# Antibody contacts on a putative carboxymethylenebutenolidase

The target was a putative carboxymethylenebutenolidase from Synechocystis sp. Its site combined a helix bearing both charged and nonpolar side chains with several neighbouring loops.

Target sequence: MTVDIKTTLVTIPNQNLQIAGYLAEPVAVGQYPVVIVIQEIFGVNSHIRDVTERVAKEGYVAIAPAIYQRQAPGFEEGYTPEGIEAGRKLKDQTSSAEILSDLEATIAYAQTLPNVKPEEVGLIGFCFGGWIVYLGASLPTVKATASFYGAGIPHWAPGTAEPPITYTDKIQGTLYAFFGLEDTSIPMADTEQIEQALTKYQVNHKIFRYPGADHGFFCDQRASYNAEAAADAWQKVKQLFQTELK

Starting antibody Fv: VH: QVQLVQSGAEVKKPGSSVKVSCKASGGTFSDYTINWVRQAPGQGLEWMGGIIPIFGTANYAQKFQGRVTITADKSTSTAYMELSSLRSEDTAVYYCARDKYDIWSGYEGMDVWGQGTTVTVSS VL: QSVLTQPPSASGTPGQRVTISCSGSSSNIGSDTVNWYQQLPGTAPKLLIYDNNQRPSGVPDRFSGSKSGTSASLAISGLQSEDEADYYCAAWDDSLSGVVFGGGIKLTVL

Modelled complex:
């Protein structure tokens, strides 16, 4: 059952940085858990804004921070060769420490909102955002994480940082990871390493693998969209947040 | 081992169109950029455009905008380049080439090239 | 006129080191990686160097690439007669939103 929402462009302070954010929230008076929605390499584009609204319609305060605020304020691209080139360059210029700091700032900002339940934080992210929310799940305030086709979790980080898999022992919340079996950016072995790490450190988790689904299968604005996988994954996300965010 | 196999040579009249196919065998091409590059006799390489099959979007060199259409069919692992309003200057060898463009890991360049398709435009 | 500038020809003798240049701009080589292609007569191009200085499997280590600012170089050490070919640099160009090639350089081995 969905609810009426409103959307607002906001500014999330983090020390000297003013991070642009897309906020979607129920219009009805109440106290709602917060869900942070994390972009792909393309910025907070029409797809990420749509997901932010979908989360809010399920009864959450949803906020999408601009991960590229330091590198390219206002960056937004579509699903084109030039968009991929620009977005990939920006991804490689990010810093894990700055991403974690910006996630903490986003949580702190959300806690200033009068309609947000304190201590009820969820994460959802796609591709690069799937990588980011896995890393962000290590933050102690995060109760639920939905990581979609997060590439490089076992073996990549910008600069000389450690990959997100090395933070698995710090994850206290529940983590659902979603992968397409046709996704060549994420070999089967990577998904197995992730599952082994989550099991080793006794993280409450589920791994969903979708036959016939490719990278970006959740995005209905791309040729890779897989309606069956996307619908199933969305049901799993709703269940995760309903169970873990109260 | 991936190979790109192109359709055969074509002789065309000015004003007509040509559609060249490029089929990947020994693997899939949906996770690559498929580029079209032509070479007129005695001339250098000229990029015409490319398509990323996972996104279903193409881009084109400005010189060919409006005359070229690049498409892909994931079910058959085949890309197509159609060039319309042909003129004698379009006589060339047309190559398809894959570029491993993993949005995550970066480039390996155009590492697999088709054998080329000769298109001759004469009246 | 090509967006990337290469000299039209170069020559060397067997055993020599030859350097082939490629000049671009901030919208291409200055902001993106450079690839190099070798084309033997009558054949399709072959990837020789990618990501400025990486060699694909099967390319000998006597081929090396480098990039500085808006210029790139391909070096061939221990020149051999089979290296006689045309060589093209290539890069993505942000302002043109596409791939650009150099005009090609014909290397002659004397």
């Amino acid at each position: 059952m969905t609810v009426d929402i409103k959307t607002t462009l906001v500014t999330i302070p983090n020390q000297n940085l003013q991070i642009a954010g897309y906020l979607a929230e129920p219009v009805a008076v109440g106290q709602y858990p917060v869900v942070i929605v994390i972009q792909e390499i393309f910025g907070v584009n029409s797809h990420i804004r749509d997901v932010t609204e979908r989360v809010a319609k399920e009864g959450y305060v949803a906020i999408a921070p601009a991960i590229y605020q330091r590198q390219a304020p206002g960056f937004e691209e579509g699903y084109t060769p030039e968009g991929i080139e620009a977005g990939r360059k920006l991804k490689d210029q990010t810093s894990s420490a700055e991403i974690l700091s910006d996630l903490e700032a986003t949580i702190a900002y959300a806690q200033t909102l009068p309609n947000v339940k304190p201590e009820e934080v969820g994460l959802i992210g796609f591709c690069f955002g799937g990588w980011i929310v896995y890393l962000g799940a290590s933050l102690p305030t995060v109760k639920a994480t939905a990581s979609f086709y997060g590439a490089g979790i076992p073996h990549w980080a910008p600069g000389t940082a450690e990959p997100p898999i090395t933070y698995t022992d710090k994850i206290q919340g529940t983590l659902y990871a979603f992968f397409g079996l046709e996704d060549t950016s994420i070999p089967m072995a990577d998904t197995e390493q992730i599952e082994q790490a989550l099991t080793k450190y006794q993280v409450n988790h589920k791994i969903f693998r979708y036959p016939g689904a490719d990278h970006g299968f959740f995005c209905d604005q791309r040729a890779s969209y897989n309606a069956e996988a996307a619908a199933d994954a969305w049901q799993k996300v709703k269940q995760l947040f309903q169970t873990e965010l109260k | 081992q991936v190979q790109l196999v192109q359709s055969g040579a074509e002789v065309k009249k000015p004003g007509s169109s040509v559609k060249v196919s490029c089929k990947a065998s020994g693997g899939t091409f949906s996770d690559y950029t498929i580029n079209w590059v032509r070479q007129a006799p005695g001339q250098g390489l000229e990029w015409m455009g490319g398509i990323i099959p996972i996104f279903g979007t193409a881009n084109y060199a400005q010189k060919f905008q409006g005359r070229v259409t690049i498409t892909a069919d994931k079910s058959t692992s085949t890309a197509y380049m159609e060039l319309s309003s042909l003129r004698s200057e379009d006589t060339a060898v047309y190559y398809c080439a894959r570029d491993k463009y993993d949005i995550w890991s970066g480039y390996e360049g155009m590492d697999v090239w088709g054998q080329g398709t000769t298109v001759t435009v004469s009246s | 006129q090509s967006v990337l500038t290469q000299p039209p020809s170069a020559s060397g003798t067997p055993g020599q080191r030859v350097t082939i240049s490629c000049s671009g701009s901030s919208s291409n080589i200055g902001s993106d990686t450079v690839n190099w292609y070798q084309q033997l007569p009558g054949t399709a191009p072959k990837l020789l160097i990618y990501d400025n200085n990486q060699r694909p499997s099967g390319v000998p280590d006597r081929f090396s690439g480098s990039k500085s600012g808006t210029s790139a170089s391909l070096a061939i050490s221990g020149l051999q007669s089979e290296d006689e070919a045309d060589y093209y640099c290539a890069a993505w160009d942000d302002s043109l939103s596409g791939v650009v090639f150099g005009g090609g350089i014909k290397l002659t081995v004397l």

All structures and binding outcomes here were computed, and none was measured in an experiment. Numbering runs sequentially along each chain. Antibody residues are marked heavy or light, and unmarked residues belong to the target. Each step made replacements in the parent, the best design up to that point.

## The heavy-chain loops and the target helix

Step 1 introduced heavy D31→S + heavy I54→M + heavy E108→S, and predicted binding was on par with the parent's. Heavy S31, in CDR-H1, hydrogen-bonded to T184, where the aspartate had lacked a steady partner. In CDR-H2, heavy I54 had rested against S224, while methionine lay against H215 and made a backbone hydrogen bond with S224. Heavy position 108 had no lasting contact either way. The new contacts brought no net benefit, and the parent was kept.

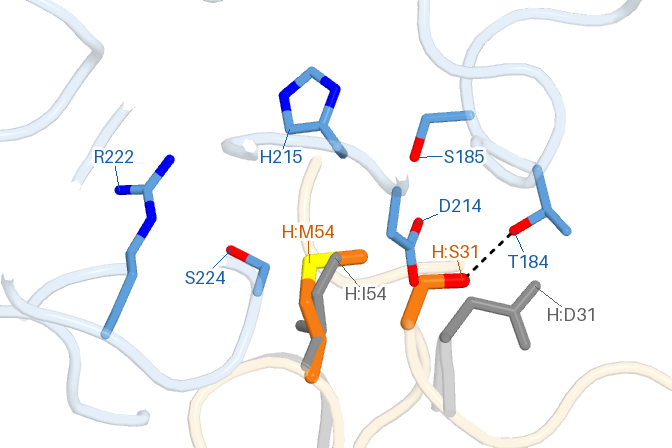
Heavy I54→M and heavy D31→S near T184, H215 and S224, with old side chains gray, new ones orange and target residues blue. Each close-up shows one of several predicted models, with close polar atoms joined by dashes; the text counts only contacts that most of the models share.

Carrying heavy F55→W + heavy D102→N + heavy G106→E + light S97→R, the step 2 antibody was predicted to bind worse. In the parent, heavy F55 nestled among Y79, I84 and R222, heavy D102 hydrogen-bonded to S185, heavy G106 grazed R88, and light S97 touched E82. The variant could not be placed reliably on the target, so the cause remained unknown, and it was dropped.

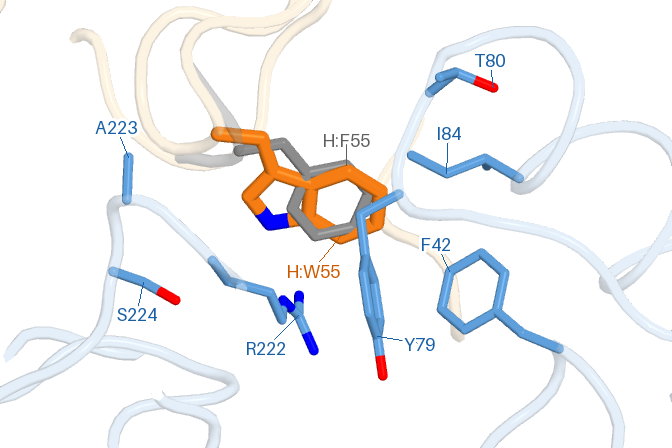
Heavy F55→W with target Y79, I84 and R222.

For step 3, heavy D31→S + heavy T33→Y + heavy G50→A + heavy I103→F + heavy E108→S, the computed verdict was greatly improved binding. Heavy T33 had made no steady contact, whereas tyrosine reached the helix, lying against P81 and hydrogen-bonding to E85. In CDR-H3, heavy F103 kept the isoleucine's neighbours, I84, C127 and H215, and its larger ring may have filled that space better. Heavy A50 only brushed P81, and heavy S31 again bonded to T184.

The replacements shared with step 1 had brought no gain there, so the two new aromatic residues were the likeliest contributors, although neither was tested alone. All five replacements passed into the new parent.

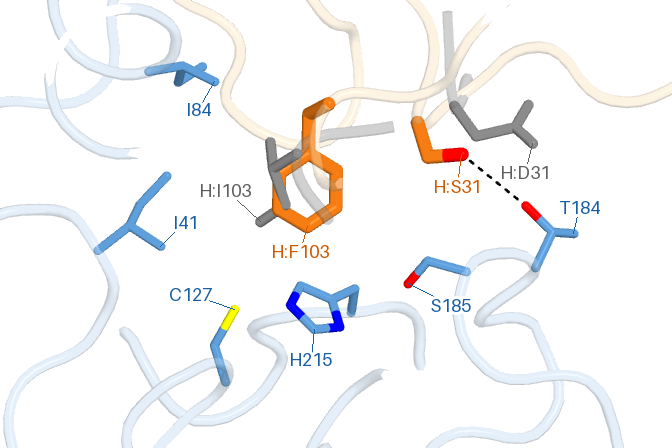
Heavy I103→F and heavy D31→S with target I84, C127, T184 and H215.

The step 4 variant, heavy S31→L + heavy N59→F + heavy G106→N + heavy Y107→A + light W92→Y, bound far worse in the prediction. In the parent, heavy N59 touched P81, the backbone of heavy Y107 bonded to E85, and light W92 covered P81, E82 and E85. Disturbing so much of the contact with the helix may have been costly, and leucine lacked the hydroxyl that heavy S31 could offer T184. No trustworthy structure emerged to check either idea, and the parent stayed.

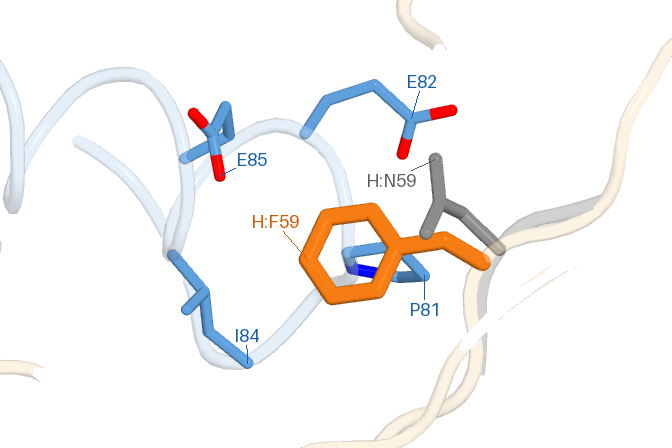
Heavy N59→F near target P81 and E82, with the old antibody laid onto the new pose.

## The loop bearing T184 and S185

In step 5, heavy G27→D + heavy S31→N + heavy A50→G + heavy Y101→T + light V99→Y left predicted affinity higher. Heavy N31 hydrogen-bonded to both T184 and S185, where serine had reached only T184. An amide can both donate and accept hydrogen bonds, which plausibly suited these adjacent hydroxyl-bearing residues. The other replaced positions had little or no contact before or after.

Elsewhere, heavy D102 gained a bond to S185 and heavy Y107 engaged P81, while heavy Y33 and heavy Y107 lost their bonds to E85. The credit therefore belonged to the whole set, which was carried forward.

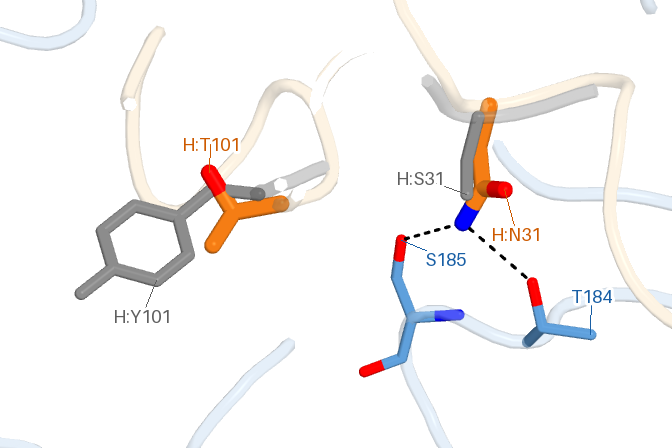
Heavy S31→N and heavy Y101→T with target T184 and S185.

According to the model, heavy D27→G + heavy D102→E in step 6 likely diminished binding slightly. Heavy position 27 had no steady contact in either form. The longer glutamate bonded to T184 instead of S185, which it now merely touched, and heavy N31 also lost its bond to S185. With the charge unchanged, the extra length may have unsettled this small polar network. Neither replacement was kept.

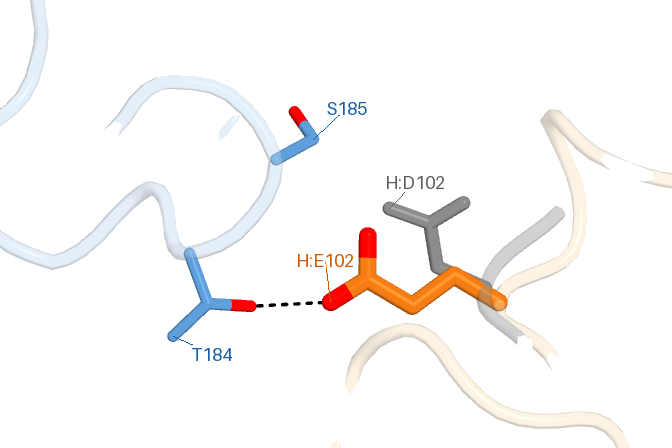
Heavy D102→E with target T184 and S185.

## CDR-H3 and the surface around C127

Step 7, heavy D27→G + heavy T28→R + heavy W104→Y, was expected to give binding on par with the parent's. Heavy W104 had lain against K91, C127, F128, A151 and W156. Tyrosine lost the aromatic partners F128 and W156, but picked up I41 and preserved the backbone hydrogen bond to K91. Heavy R28 also reached T184, where the threonine had made no steady contact. Gains and losses may have cancelled, and the parent stood.

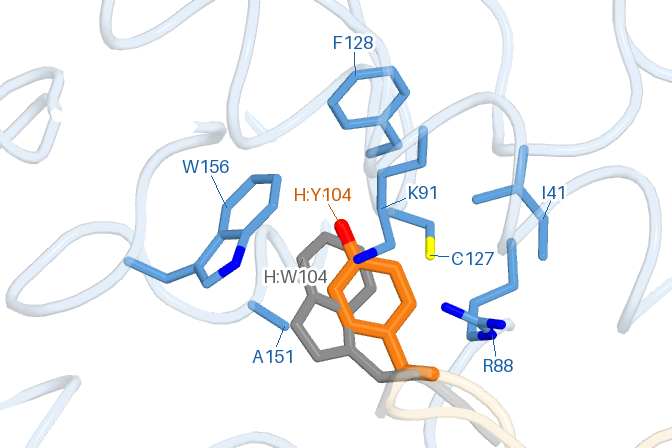
Heavy W104→Y with target I41, K91, F128 and W156.

With heavy D27→G + heavy W104→F, the step 8 antibody was modelled as binding like the parent. Phenylalanine also gave up F128 and W156 while holding K91, C127 and A151. Meanwhile heavy F103 reached I41, and heavy K74 in the framework formed a salt bridge with D214. A smaller ring seemed tolerable in this setting, but the variant was not adopted.

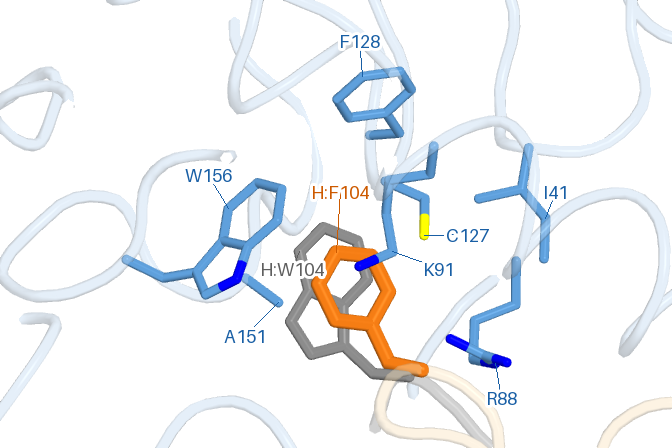
Heavy W104→F with target K91, C127, A151 and W156.

The predicted verdict on step 9, heavy D27→G + heavy K100→R + heavy S105→T, was slightly improved binding. Heavy positions 27 and 100 had no steady partners, and heavy T105 skimmed R88 just as serine had. Heavy I54 gained contact with S224 and heavy F103 with I41, so the effect may have come indirectly through loop shape. This variant became the parent.

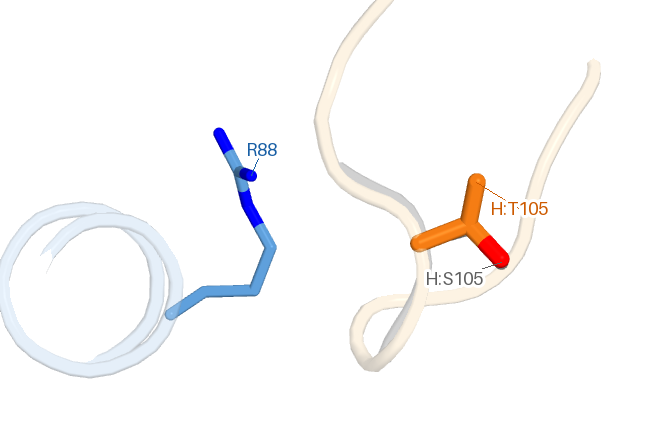
Heavy S105→T beside target R88.

## The charged helix face and the loop bearing D214

The step 10 variant, heavy N31→Q + heavy G106→W + light W92→R, was predicted to bind far worse. Heavy Q31 traded the bond to T184 for bonds to D183 and D214, keeping S185. Heavy W106 pressed against I84, E85 and R88, where glycine had hardly touched the helix. Light R92 formed a salt bridge with E85 in place of the tryptophan's packing against E82 and E85.

These new contacts looked attractive, but heavy T28 lost T184, and heavy I54 lost D214 and H215. Bulk in place of a flexible glycine may have shifted the antibody, or an exposed salt bridge may have been poor compensation for a broad ring. The set was discarded.

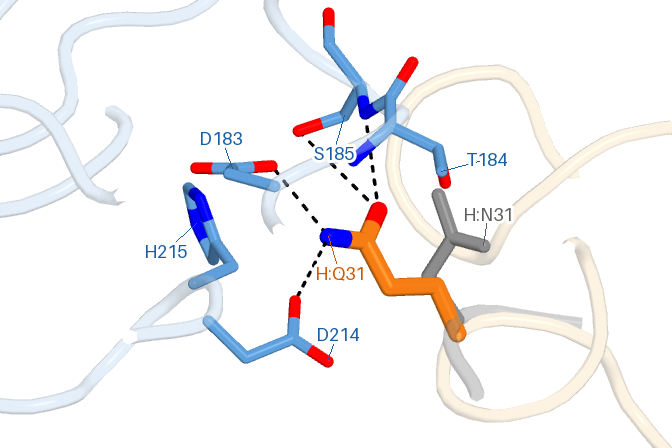
Heavy N31→Q with target D183, T184, S185 and D214.

In step 11, heavy R100→K + heavy T105→S + light D51→E seemed to leave computed affinity where it was. Neither heavy position 100 nor light position 51 engaged the target steadily, and heavy S105 still only grazed R88, though heavy F103 lost I41. Undoing part of step 9 at no clear cost suggested that heavy R100 and heavy T105 were not essential. The parent was retained.

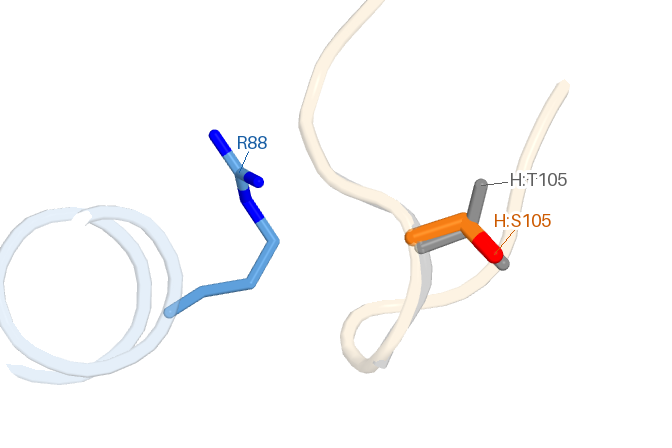
Heavy T105→S beside target R88.

By the model's account, heavy S30→N + heavy R100→K + heavy T105→S in step 12 likely had no effect on binding. Heavy N30 hydrogen-bonded to D214 as serine had, so either small polar side chain appeared to serve. Heavy I54 lost its packing against S224, while heavy K74 gained a bond to the backbone of A223. The parent again stayed.

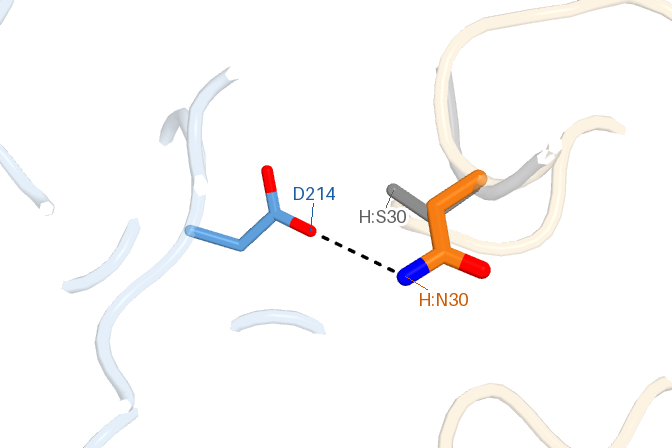
Heavy S30→N beside target D214.

## The aromatic patch at F128 and W156

Step 13 made the single replacement heavy W104→Y, and binding was predicted to be weaker than the parent's. Tyrosine kept K91, C127, F128 and A151 and added I41, but no longer reached W156. In CDR-H2, heavy I54 lost contacts with S224, and heavy T57 exchanged T80 for the backbone of Y79. Tryptophan's larger ring presumably seated this parent better, and it was kept.

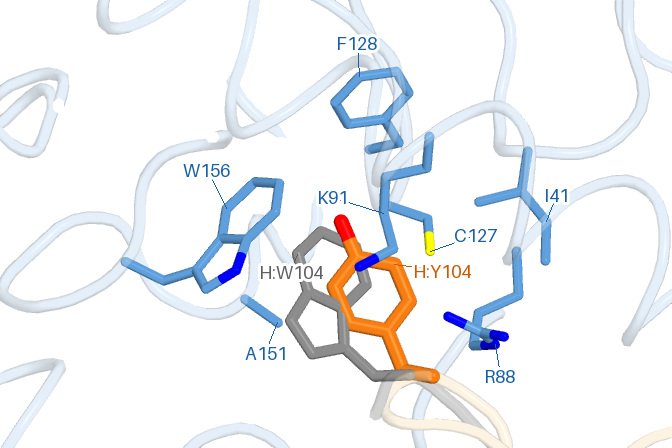
Heavy W104→Y with target I41, C127, F128 and W156.

Carrying heavy R100→K + heavy W104→Y + heavy T105→S, the step 14 antibody was predicted to bind like the parent, which it did not displace. Heavy Y104 had the same partners as in step 13, while heavy F103 lost C127 and heavy I54 lost its packing against S224. Missing W156 therefore could not by itself explain step 13. Smaller rings were tolerated alongside heavy K100 and heavy S105, as in steps 7 and 8, which hinted at a dependence on the surrounding loop that the contacts did not explain.

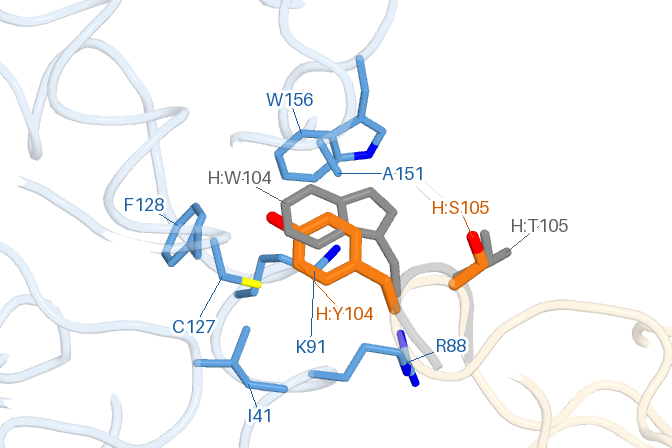
Heavy W104→Y and heavy T105→S with target R88, K91, F128 and W156.

## The interface as a whole

The best design came from step 9 and was predicted to bind far better than the start, with a confidently modelled interface. It carried heavy D31→N + heavy T33→Y + heavy K100→R + heavy Y101→T + heavy I103→F + heavy S105→T + heavy E108→S + light V99→Y.

Final sequence: VH: QVQLVQSGAEVKKPGSSVKVSCKASGGTFSNYYINWVRQAPGQGLEWMGGIIPIFGTANYAQKFQGRVTITADKSTSTAYMELSSLRSEDTAVYYCARDRTDFWTGYSGMDVWGQGTTVTVSS VL: QSVLTQPPSASGTPGQRVTISCSGSSSNIGSDTVNWYQQLPGTAPKLLIYDNNQRPSGVPDRFSGSKSGTSASLAISGLQSEDEADYYCAAWDDSLSGYVFGGGIKLTVL

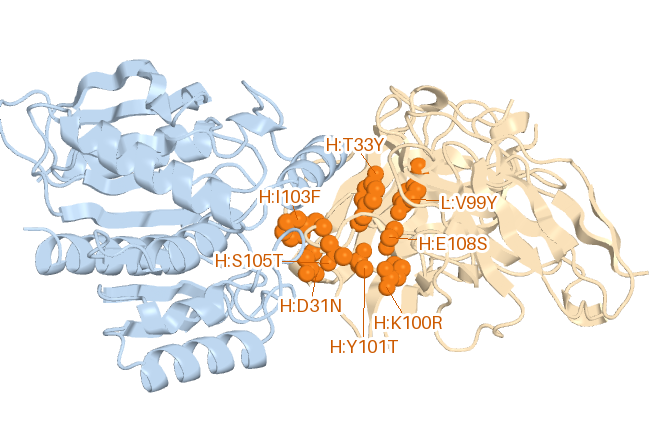
The final complex, with the target pale blue, the antibody pale orange and side chains that differ from the start as orange spheres.

The predictions favored an interface built on aromatic side chains: heavy F103 against I84, C127 and H215, heavy W104 reaching F128 and W156, and heavy Y33 on P81, with heavy F55 and light W92 retained along the helix. Around these, they favored short polar side chains, with heavy N31 and heavy D102 facing the T184 and S185 loop, and serine or asparagine at heavy position 30 facing D214. Light D32 and light D94 formed salt bridges with K89 but were never varied.

The predictions leaned against lengthening heavy N31 or heavy D102 and against replacing heavy G106 or light W92. Every variant that did so fared worse, though always with other replacements present. At heavy position 104, smaller rings were sometimes tolerated but never improved predicted binding, leaving tryptophan the safest choice.